# Tuning a nanobody against the UvrABC ATPase subunit

The target was a sequence from the ATPase subunit of the Flavobacterium UvrABC excinuclease, a DNA repair system. Its binding site spanned a long loop, neighboring strands and a short helix. Structures and binding outcomes alike were computed, and none was measured.

Target sequence: MVELIDFLQGRRISILTPKLKSFSGDLKKVSQEIEDYGFFKLRINGKMIDVDQINTIKTNSNFVFDIDVVIDRLTLNKDNNIISQFLKSLSIALRHGDGSKIVVFLDFDTKEEFRFQMSEDILKNIQL

Starting nanobody: QVQLVESGGGLVQAGGSLRLSCTASGRTFSEEQMAWFRQAPGKERDRVSAITAVRGNTWYHDSVKGRFTISRDNAKNTVYLQMNSLKPEDTAVYYCAALLIVVDGGLLLIEYWGQGTQVTVSS

Here is the predicted structure of the unmutated complex.
Amino acid sequence: MVELIDFLQGRRISILTPKLKSFSGDLKKVSQEIEDYGFFKLRINGKMIDVDQINTIKTNSNFVFDIDVVIDRLTLNKDNNIISQFLKSLSIALRHGDGSKIVVFLDFDTKEEFRFQMSEDILKNIQL
Amino acid sequence: QVQLVESGGGLVQAGGSLRLSCTASGRTFSEEQMAWFRQAPGKERDRVSAITAVRGNTWYHDSVKGRFTISRDNAKNTVYLQMNSLKPEDTAVYYCAALLIVVDGGLLLIEYWGQGTQVTVSS
């Protein structure tokens, strides 16, 4: 946990969870399910998309989609409130993910993407 | 304008191999999903394989898993389909396709299609 926070320290990050890989179904239905859980942003095949923008699609696609859910956005620092928000967002990401235990951090300023598989030690710490 | 040009089709014996290539011209780049579809006579067009934009996750129809491999070379704007252990039921016109996602006030799914290349697998 300390190593992850130190690595991300000072970054403006989006926290994403992989939800569906190569999904070949109804995007509007998936978007509605995600919105019902209280999320309003997705990343679909690498594009950041608001849930309400998906409703503008007029036809189904015969293509496939990688769908990530945007869980939170924050500037990580060592303030106790920010760390508490970060830990809560990790817990939410793992609950709504695809079971791989991967959480994605996207640095807004550098455009770098970091994919971390959460260790068993981290999993124990955030479930509290 | 975006144009997709397939090559590598032909006649092959059952058990043989072919490699299809598809080169994109114009504005199709590394941020597009690339896919192969096929249509046999009298049948609907089916998705054979896809490789997603950015992350590069692959998808295969169950009938081709373990035999076909999709790959892409973004520097050449080219996608490949390596087809091994070919069977007569693989006989079809194979289409290269691309999906461009555009976010401009709304969400647009723009599809580009090649002209197709014939693959014929003889017994």
């Amino acid at each position: 946990m300390v190593e992850l926070i130190d690595f991300l320290q000072g970054r403006r990050i989006s926290i994403l969870t992989p939800k569906l890989k190569s999904f070949s179904g109804d995007l509007k239905k998936v978007s509605q399910e995600i919105e019902d859980y209280g999320f309003f942003k997705l990343r679909i095949n690498g594009k950041m998309i608001d849930v309400d923008q998906i409703n503008t699609i007029k036809t189904n696609s015969n293509f496939v989609f990688d769908i990530d859910v945007v869980i939170d956005r924050l500037t990580l620092n060592k303030d106790n409130n920010i760390i508490s928000q970060f830990l809560k967002s990790l817990s939410i990401a793992l609950r709504h993910g695809d079971g791989s235990k991967i959480v994605v951090f996207l640095d807004f300023d550098t455009k770098e993407e970091f994919r971390f598989q959460m260790s068993e030690d981290i999993l124990k710490n955030i479930q509290l | 304008q975006v144009q997709l040009v397939e090559s590598g089709g032909g006649l092959v014996q059952a058990g043989g191999s072919l490699r299809l290539s598809c080169t994109a011209s114009g504005r199709t780049f590394s941020e597009e999903q690339m896919a192969w579809f096929r249509q046999a006579p009298g049948k609907e067009r089916d998705r054979v394989s896809a490789i997603t934009a950015v992350r590069g996750n692959t998808w295969y129809h169950d009938s081709v898993k373990g035999r076909f491999t999709i790959s892409r070379d973004n520097a050449k704007n080219t996608v490949y389909l390596q087809m091994n252990s070919l069977k007569p039921e693989d006989t079809a016109v194979y289409y290269c396709a691309a999906l461009l996602i555009v976010v401009d006030g709304g969400l647009l799914l723009i599809e580009y299609w090649g002209q197709g290349t014939q693959v014929t697998v003889s017994s």

In the starting model, the target's loop residues F63, V64 and F65 lay against the nanobody's CDR1, CDR3 and framework. CDR2 faced a charged patch around the target's D66, D68 and R115, while CDR3 reached the target's I49, Q53 and I57.

Numbering runs sequentially along each chain, without an antibody scheme. Every change was made in the nanobody and compared with the baseline, the best design up to that point.

## Trial 1: A50D/T58S

In CDR2, A50 grazed the target's V64 and T58 grazed its S22. The variant was predicted to bind far worse and had no reliable pose. A charge beside hydrophobic V64 may have been costly, though the two changes were not separated. The baseline stayed.

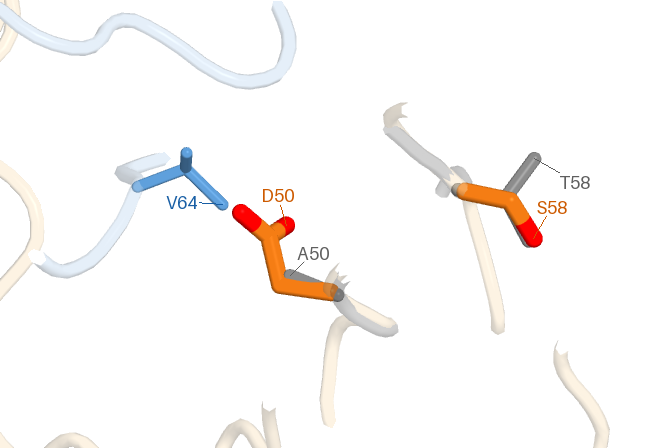
A50D/T58S laid onto the baseline's pose near target V64, with old side chains gray, new ones orange and target residues blue. Dashes in these pictures mark polar contacts in a single prediction; the description keeps to bonds found in a majority of the models.

## Trial 2: G105S/L107F

In CDR3, G105 brushed the target's Q53. L107 lay against the target's I49, Q53, I54 and I57, and its backbone hydrogen-bonded to T56. As modeled, the pair appeared to leave binding about the same, and was not kept. F107 retained the packing and reached the target's L27, but the hydrogen bond disappeared, perhaps offsetting the gain.

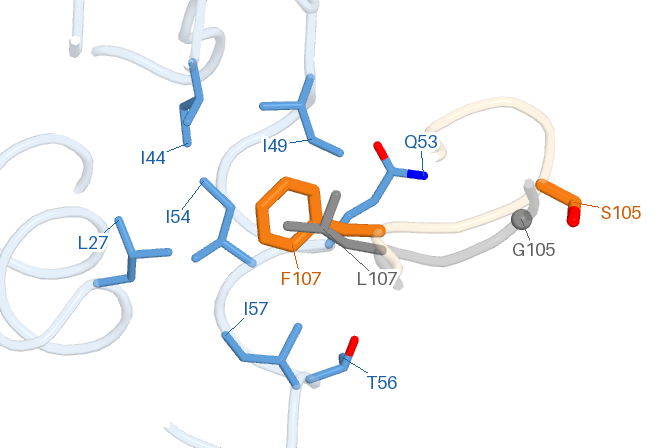
G105S/L107F with target L27, I49, Q53, I54, T56 and I57.

## Trial 3: T58K/I101S/G105D

T58 and G105 touched the target only lightly, whereas I101 in CDR3 rested on its N45, K47 and F65. The predicted verdict was unfavorable, so the baseline stood. S101 merely skimmed the target's K47, and the other two positions remained marginal. Losing isoleucine's hydrophobic bulk was the likeliest cause.

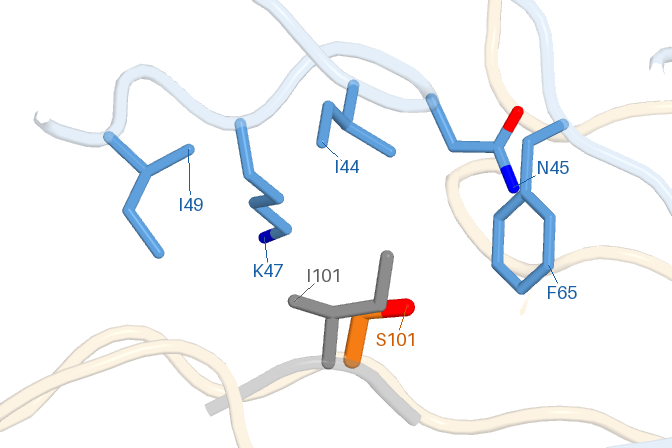
I101S among target I44, N45, K47, I49 and F65.

## Trial 4: V103I/G106A

In CDR3, V103 sat on the target's I49, and G106 lay at the edge of its Q53 and T56. Predicted affinity held steady, and neither change was retained. I103 still met the target's I49 and A106 leaned on its T56, suggesting room for extra bulk but little reward.

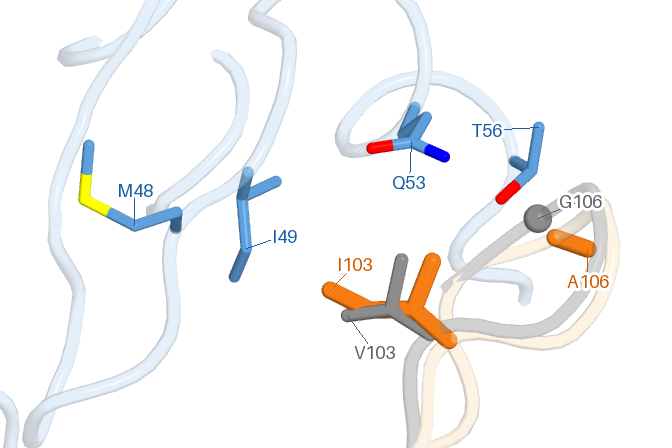
V103I/G106A beside target M48, I49, Q53 and T56.

## Trial 5: Q33I/E111S

Q33 in CDR1 lay against the target's F63 and V64 and hydrogen-bonded to the V64 backbone. E111 in CDR3 also touched the target's F63. The modeled interface was far worse, with no dependable pose, and the pair was dropped. Isoleucine cannot make a side-chain hydrogen bond and serine offers little packing surface, so either could have loosened the hold on this loop.

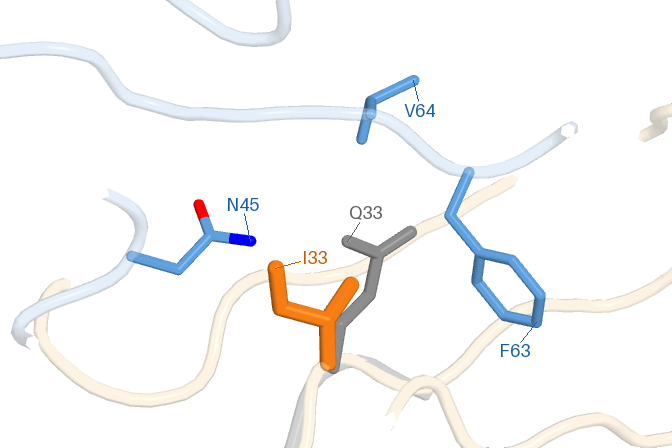
Q33I laid onto the baseline's pose near target N45, F63 and V64.

## Trial 6: T52Y/R55Y/L99R

In CDR2, T52 hydrogen-bonded to the target's D66, while R55 paired with its D68 but sat near the positive R43 and R115. L99 in CDR3 lay on the target's F63 and F65. This combination appeared to impair modeled binding severely and was discarded. With no trustworthy pose, the cause stayed uncertain. A bulky ring at 52 or a charge against the two phenylalanines could each have been responsible.

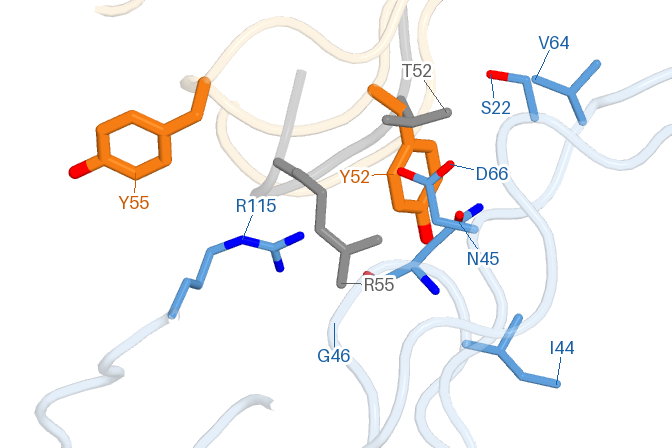
T52Y/R55Y laid onto the baseline's pose near target N45, V64, D66 and R115.

## Trial 7: N57R/I101V/L109V

N57 in CDR2 touched the target's K21 and hydrogen-bonded to its D66. In CDR3, I101 covered the target's N45, K47 and F65, and L109 met its I57. The computed verdict was strongly unfavorable, leaving the baseline in place. No convincing pose emerged. Arginine may have been repelled by the target's K21, while both valines removed hydrophobic surface.

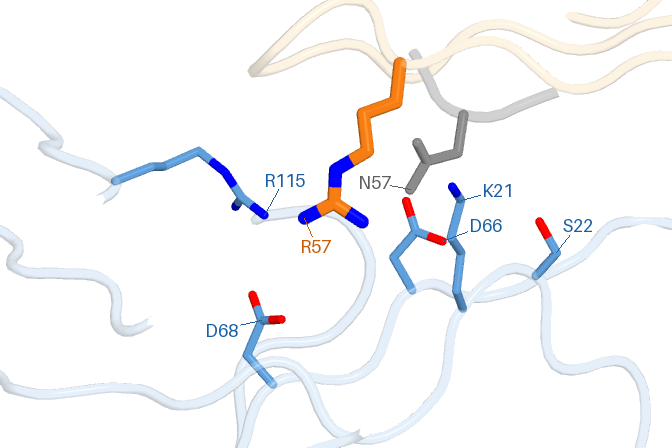
N57R near target K21, S22, D66, D68 and R115.

## Trial 8: Q33Y/L109F

Q33 held the target's F63 and V64, and L109 rested on its I57. Predicted affinity declined sharply, and the pair was rejected. F109 spread across the target's L27, I57, S61 and F65, but Y33 lost contact with V64, including the hydrogen bond. Nanobody E31, R47 and T52 also lost their links to target K47, S24 and D66, respectively. The two rings may have shifted the nanobody at the expense of these polar bonds.

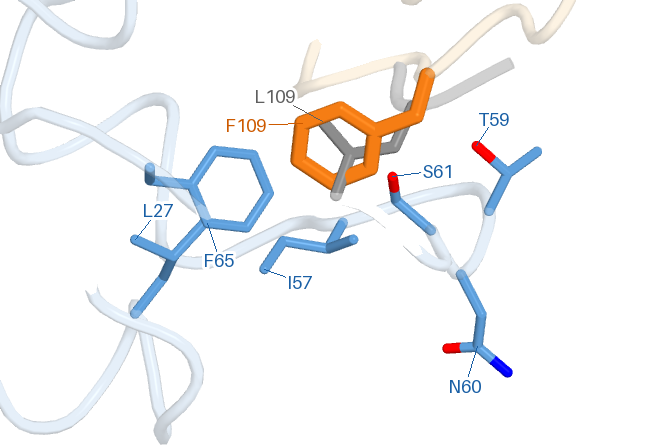
L109F among target L27, I57, T59, S61 and F65.

## Trial 9: L100D/L107V

In CDR3, L100 had no stable target contact. L107 met the target's I49, Q53, I54 and I57, with a backbone hydrogen bond to T56. The variant was predicted to bind better and became the baseline. V107 gave up the target's I54 but kept the rest, while D100 just reached its K47. Nanobody R47 and E111 gained hydrogen bonds to target N62 and S61, respectively. Charge attraction at 100 or a better-seated CDR3 could explain the gain.

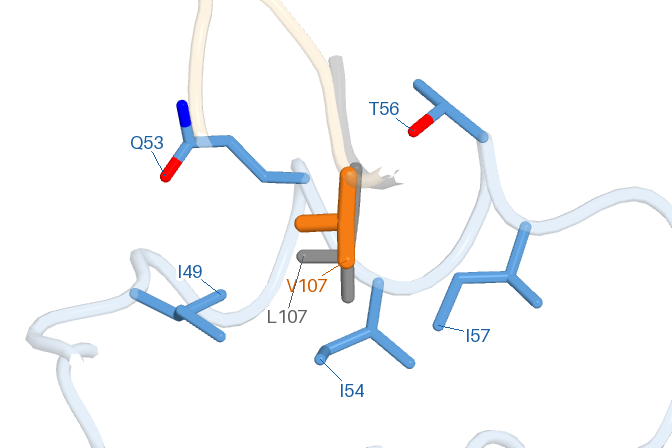
L107V against target I49, Q53, I54, T56 and I57.

## Trial 10: A53P/R55Y

In CDR2, A53 skimmed the target's N45 and D66. In this baseline, R55 formed a salt bridge with the target's E113 but remained near its positive R43 and R115. The pair appeared to enhance modeled binding and was carried forward.

P53 settled on the target's N45. Y55 hydrogen-bonded to the target's R43 and D68 and lay against D66, D68 and R115, while the backbone of nanobody V54 also bonded to R115. Neutral tyrosine plausibly suited this patch of mixed charge, and proline may have steadied the loop. R55Y had also appeared in trial 6, so its companions there were probably the trouble.

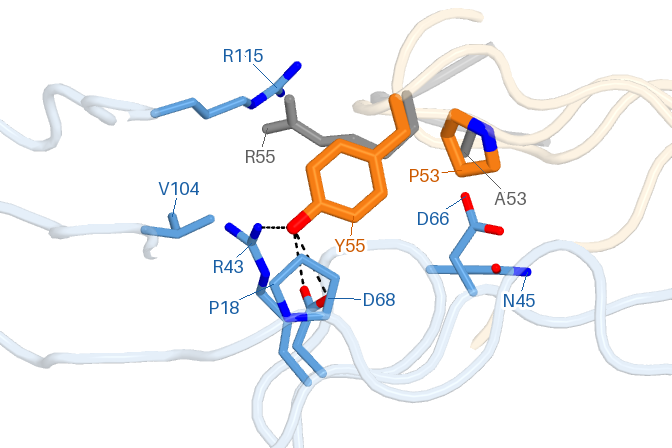
A53P/R55Y with target R43, N45, D66, D68 and R115.

## Trial 11: P53R/T58N/V107R

P53 rested on the target's N45, T58 grazed its S22, and V107 sat among its I49, Q53 and I57. The predicted verdict was very unfavorable, and the baseline remained. Positions 53 and 58 lost steady contact, and R107 only brushed the target's I57. Arginine probably suited that hydrophobic patch poorly, although losing the proline may also have mattered.

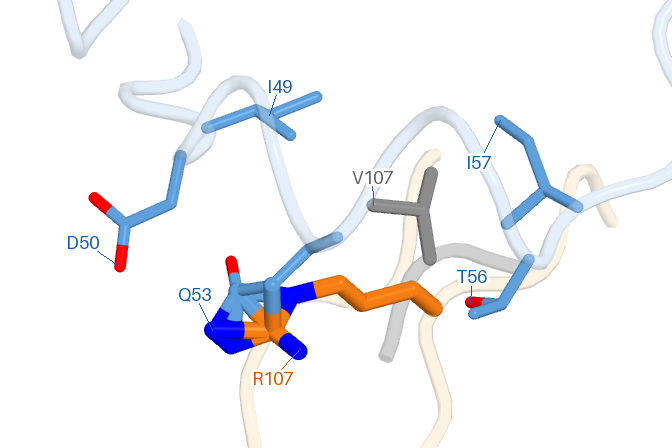
V107R near target I49, D50, Q53, T56 and I57.

## Trial 12: D104E/L108E

Neither D104 nor L108 in CDR3 had a lasting target contact. Computed affinity was essentially unchanged, and the pair was set aside. Neither glutamate engaged the target, which probably explains the tolerance, though nanobody V54 lost its hydrogen bond to target R115.

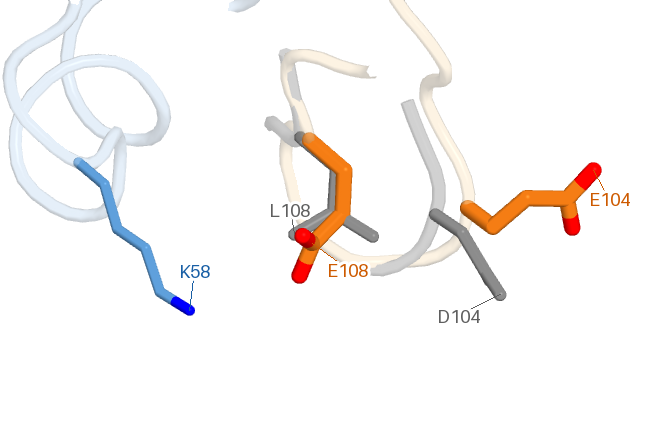
D104E/L108E with target K58.

## Trial 13: L99P/V107I

L99 bridged the target's F63 and F65, while V107 lay on its I49, Q53 and I57 and bonded to T56 through the backbone. The variant was predicted to bind worse and was not adopted. P99 reached only the target's F63, and I107 kept its packing but lost the hydrogen bond. Nanobody R47 also lost bonds to target S24 and N62. Since even phenylalanine had been tolerated at 107, proline distorting CDR3 seemed the likelier cause.

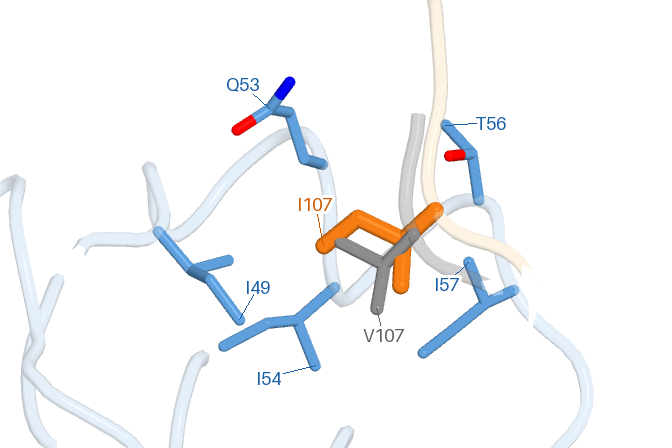
V107I against target I49, Q53, I54, T56 and I57.

## Trial 14: L99R/E111I

Both L99 and E111 touched the target's F63, and L99 also met its F65. The pair appeared to impair modeled binding greatly, so the baseline stood. R99 hydrogen-bonded to the target's N62 backbone but left F65. Both new residues still met the target's F63, yet nanobody Q33, A35 and F37 all lost it. Arginine may have disrupted the pocket around that ring, consistent with trial 6, though it was never tested alone.

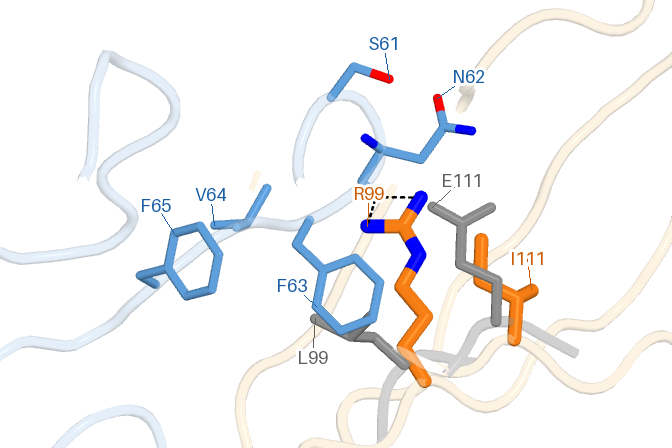
L99R/E111I beside target residues S61 through F65.

## Trial 15: E31Q/Q33Y

In CDR1, E31 formed a salt bridge with the target's K47, and Q33 held its F63 and V64. The computed verdict was unfavorable, and both changes were dropped. Neutral Q31 lost its partner. Y33 preserved glutamine's contacts this time, but nanobody A35 lost target F63, and nanobody R47 lost bonds to target S24 and N62. The missing charge, crowding by tyrosine, or both could have been responsible.

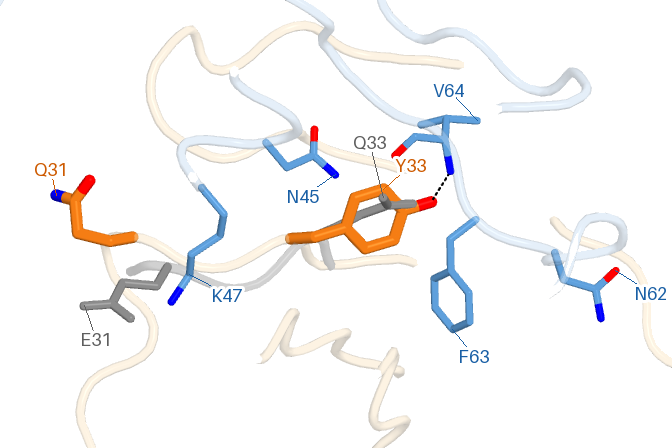
E31Q/Q33Y near target N45, K47, N62, F63 and V64.

## Trial 16: G105N/G106S

Both CDR3 glycines brushed the target's Q53, and G106 also skimmed its T56. Predicted affinity held level, so the glycines stayed. N105 remained peripheral, S106 leaned on the target's T56, and the backbone of nanobody D104 bonded to its Q53. These contacts at the rim apparently added little.

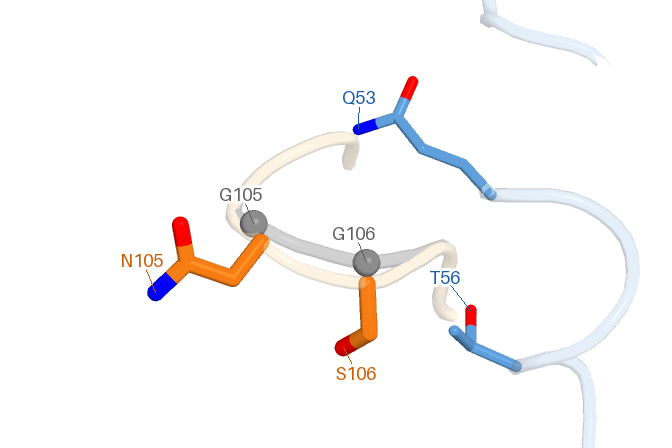
G105N/G106S beside target Q53 and T56.

## Trial 17: T28N/E32L/D104E

T28 and E32 in CDR1 and D104 in CDR3 all lacked steady target contacts. The variant was predicted to bind better and became the baseline. None of the new residues engaged the target either, although nanobody E31 now packed against target K47. The contacts did little to explain the gain. D104E had been part of a neutral pair in trial 12, so an indirect effect through CDR1 was possible.

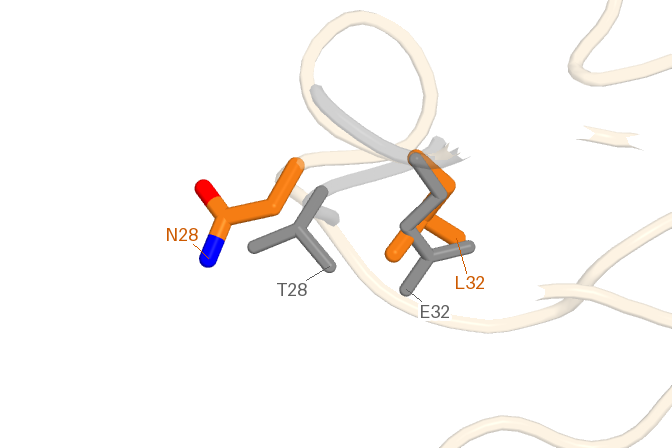
T28N/E32L, with no target residue close enough to be drawn.

## Trial 18: T58Q/G106V

T58 lightly touched the target's S22, and G106 its Q53 and T56. The pair appeared to leave modeled binding unaffected and was not kept. Q58 remained marginal, while V106 rested on the target's T56, like alanine and serine before it. This tolerance at 58 suggested that the earlier losses involving that position came from the accompanying changes.

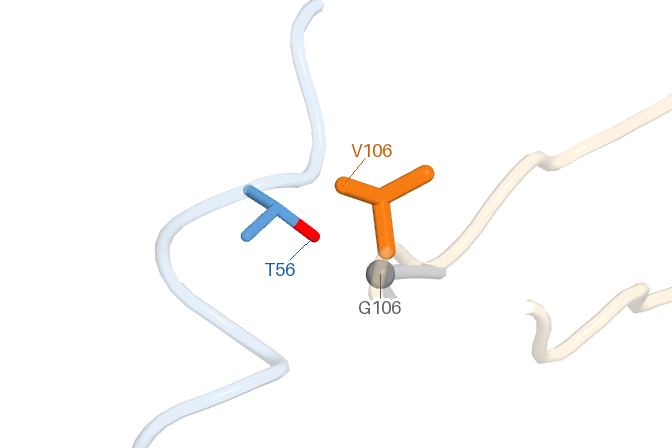
G106V beside target T56.

## The final design

The best design came from trial 17 and carried T28N/E32L/A53P/R55Y/L100D/D104E/L107V. It was predicted to bind far better than the starting nanobody, with a confidently modeled interface in which D100 formed a salt bridge with the target's K47.

Final nanobody: QVQLVESGGGLVQAGGSLRLSCTASGRNFSELQMAWFRQAPGKERDRVSAITPVYGNTWYHDSVKGRFTISRDNAKNTVYLQMNSLKPEDTAVYYCAALDIVVEGGVLLIEYWGQGTQVTVSS

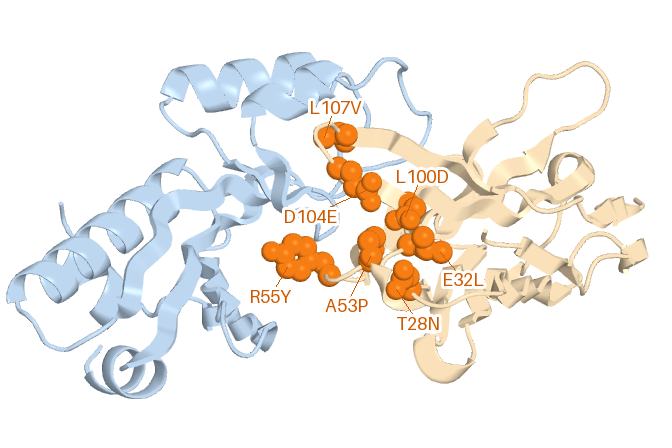
The final complex, with the target pale blue, the nanobody pale orange and side chains that differ from the start as orange spheres.

## What this target wants

The predictions favored a snug, largely hydrophobic seat for the target's F63 and F65, built from nanobody A35, F37, A97, L99, I101, L109 and W113, with E111 alongside. Nanobody Q33 and R47 secured the same loop with hydrogen bonds. Nearby, the target's I49 and I57 suited hydrophobic CDR3 residues, with valine at 103 and 107 in the best design.

At the charged patches, the models favored acidic residues at nanobody positions 31 and 100, facing target K47, and small polar residues at 52 and 57, facing target D66. Proline at 53 with tyrosine at 55 suited the surface around the target's N45, R43, D68 and R115. Nanobody positions 58, 104, 105, 106 and 108 tolerated some substitutions without a clear gain of their own.

The predictions argued against arginine at 99 or 107, proline at 99, shrinking I101 and replacing Q33. Because the changes always came in groups, these preferences remain inferences about the individual positions.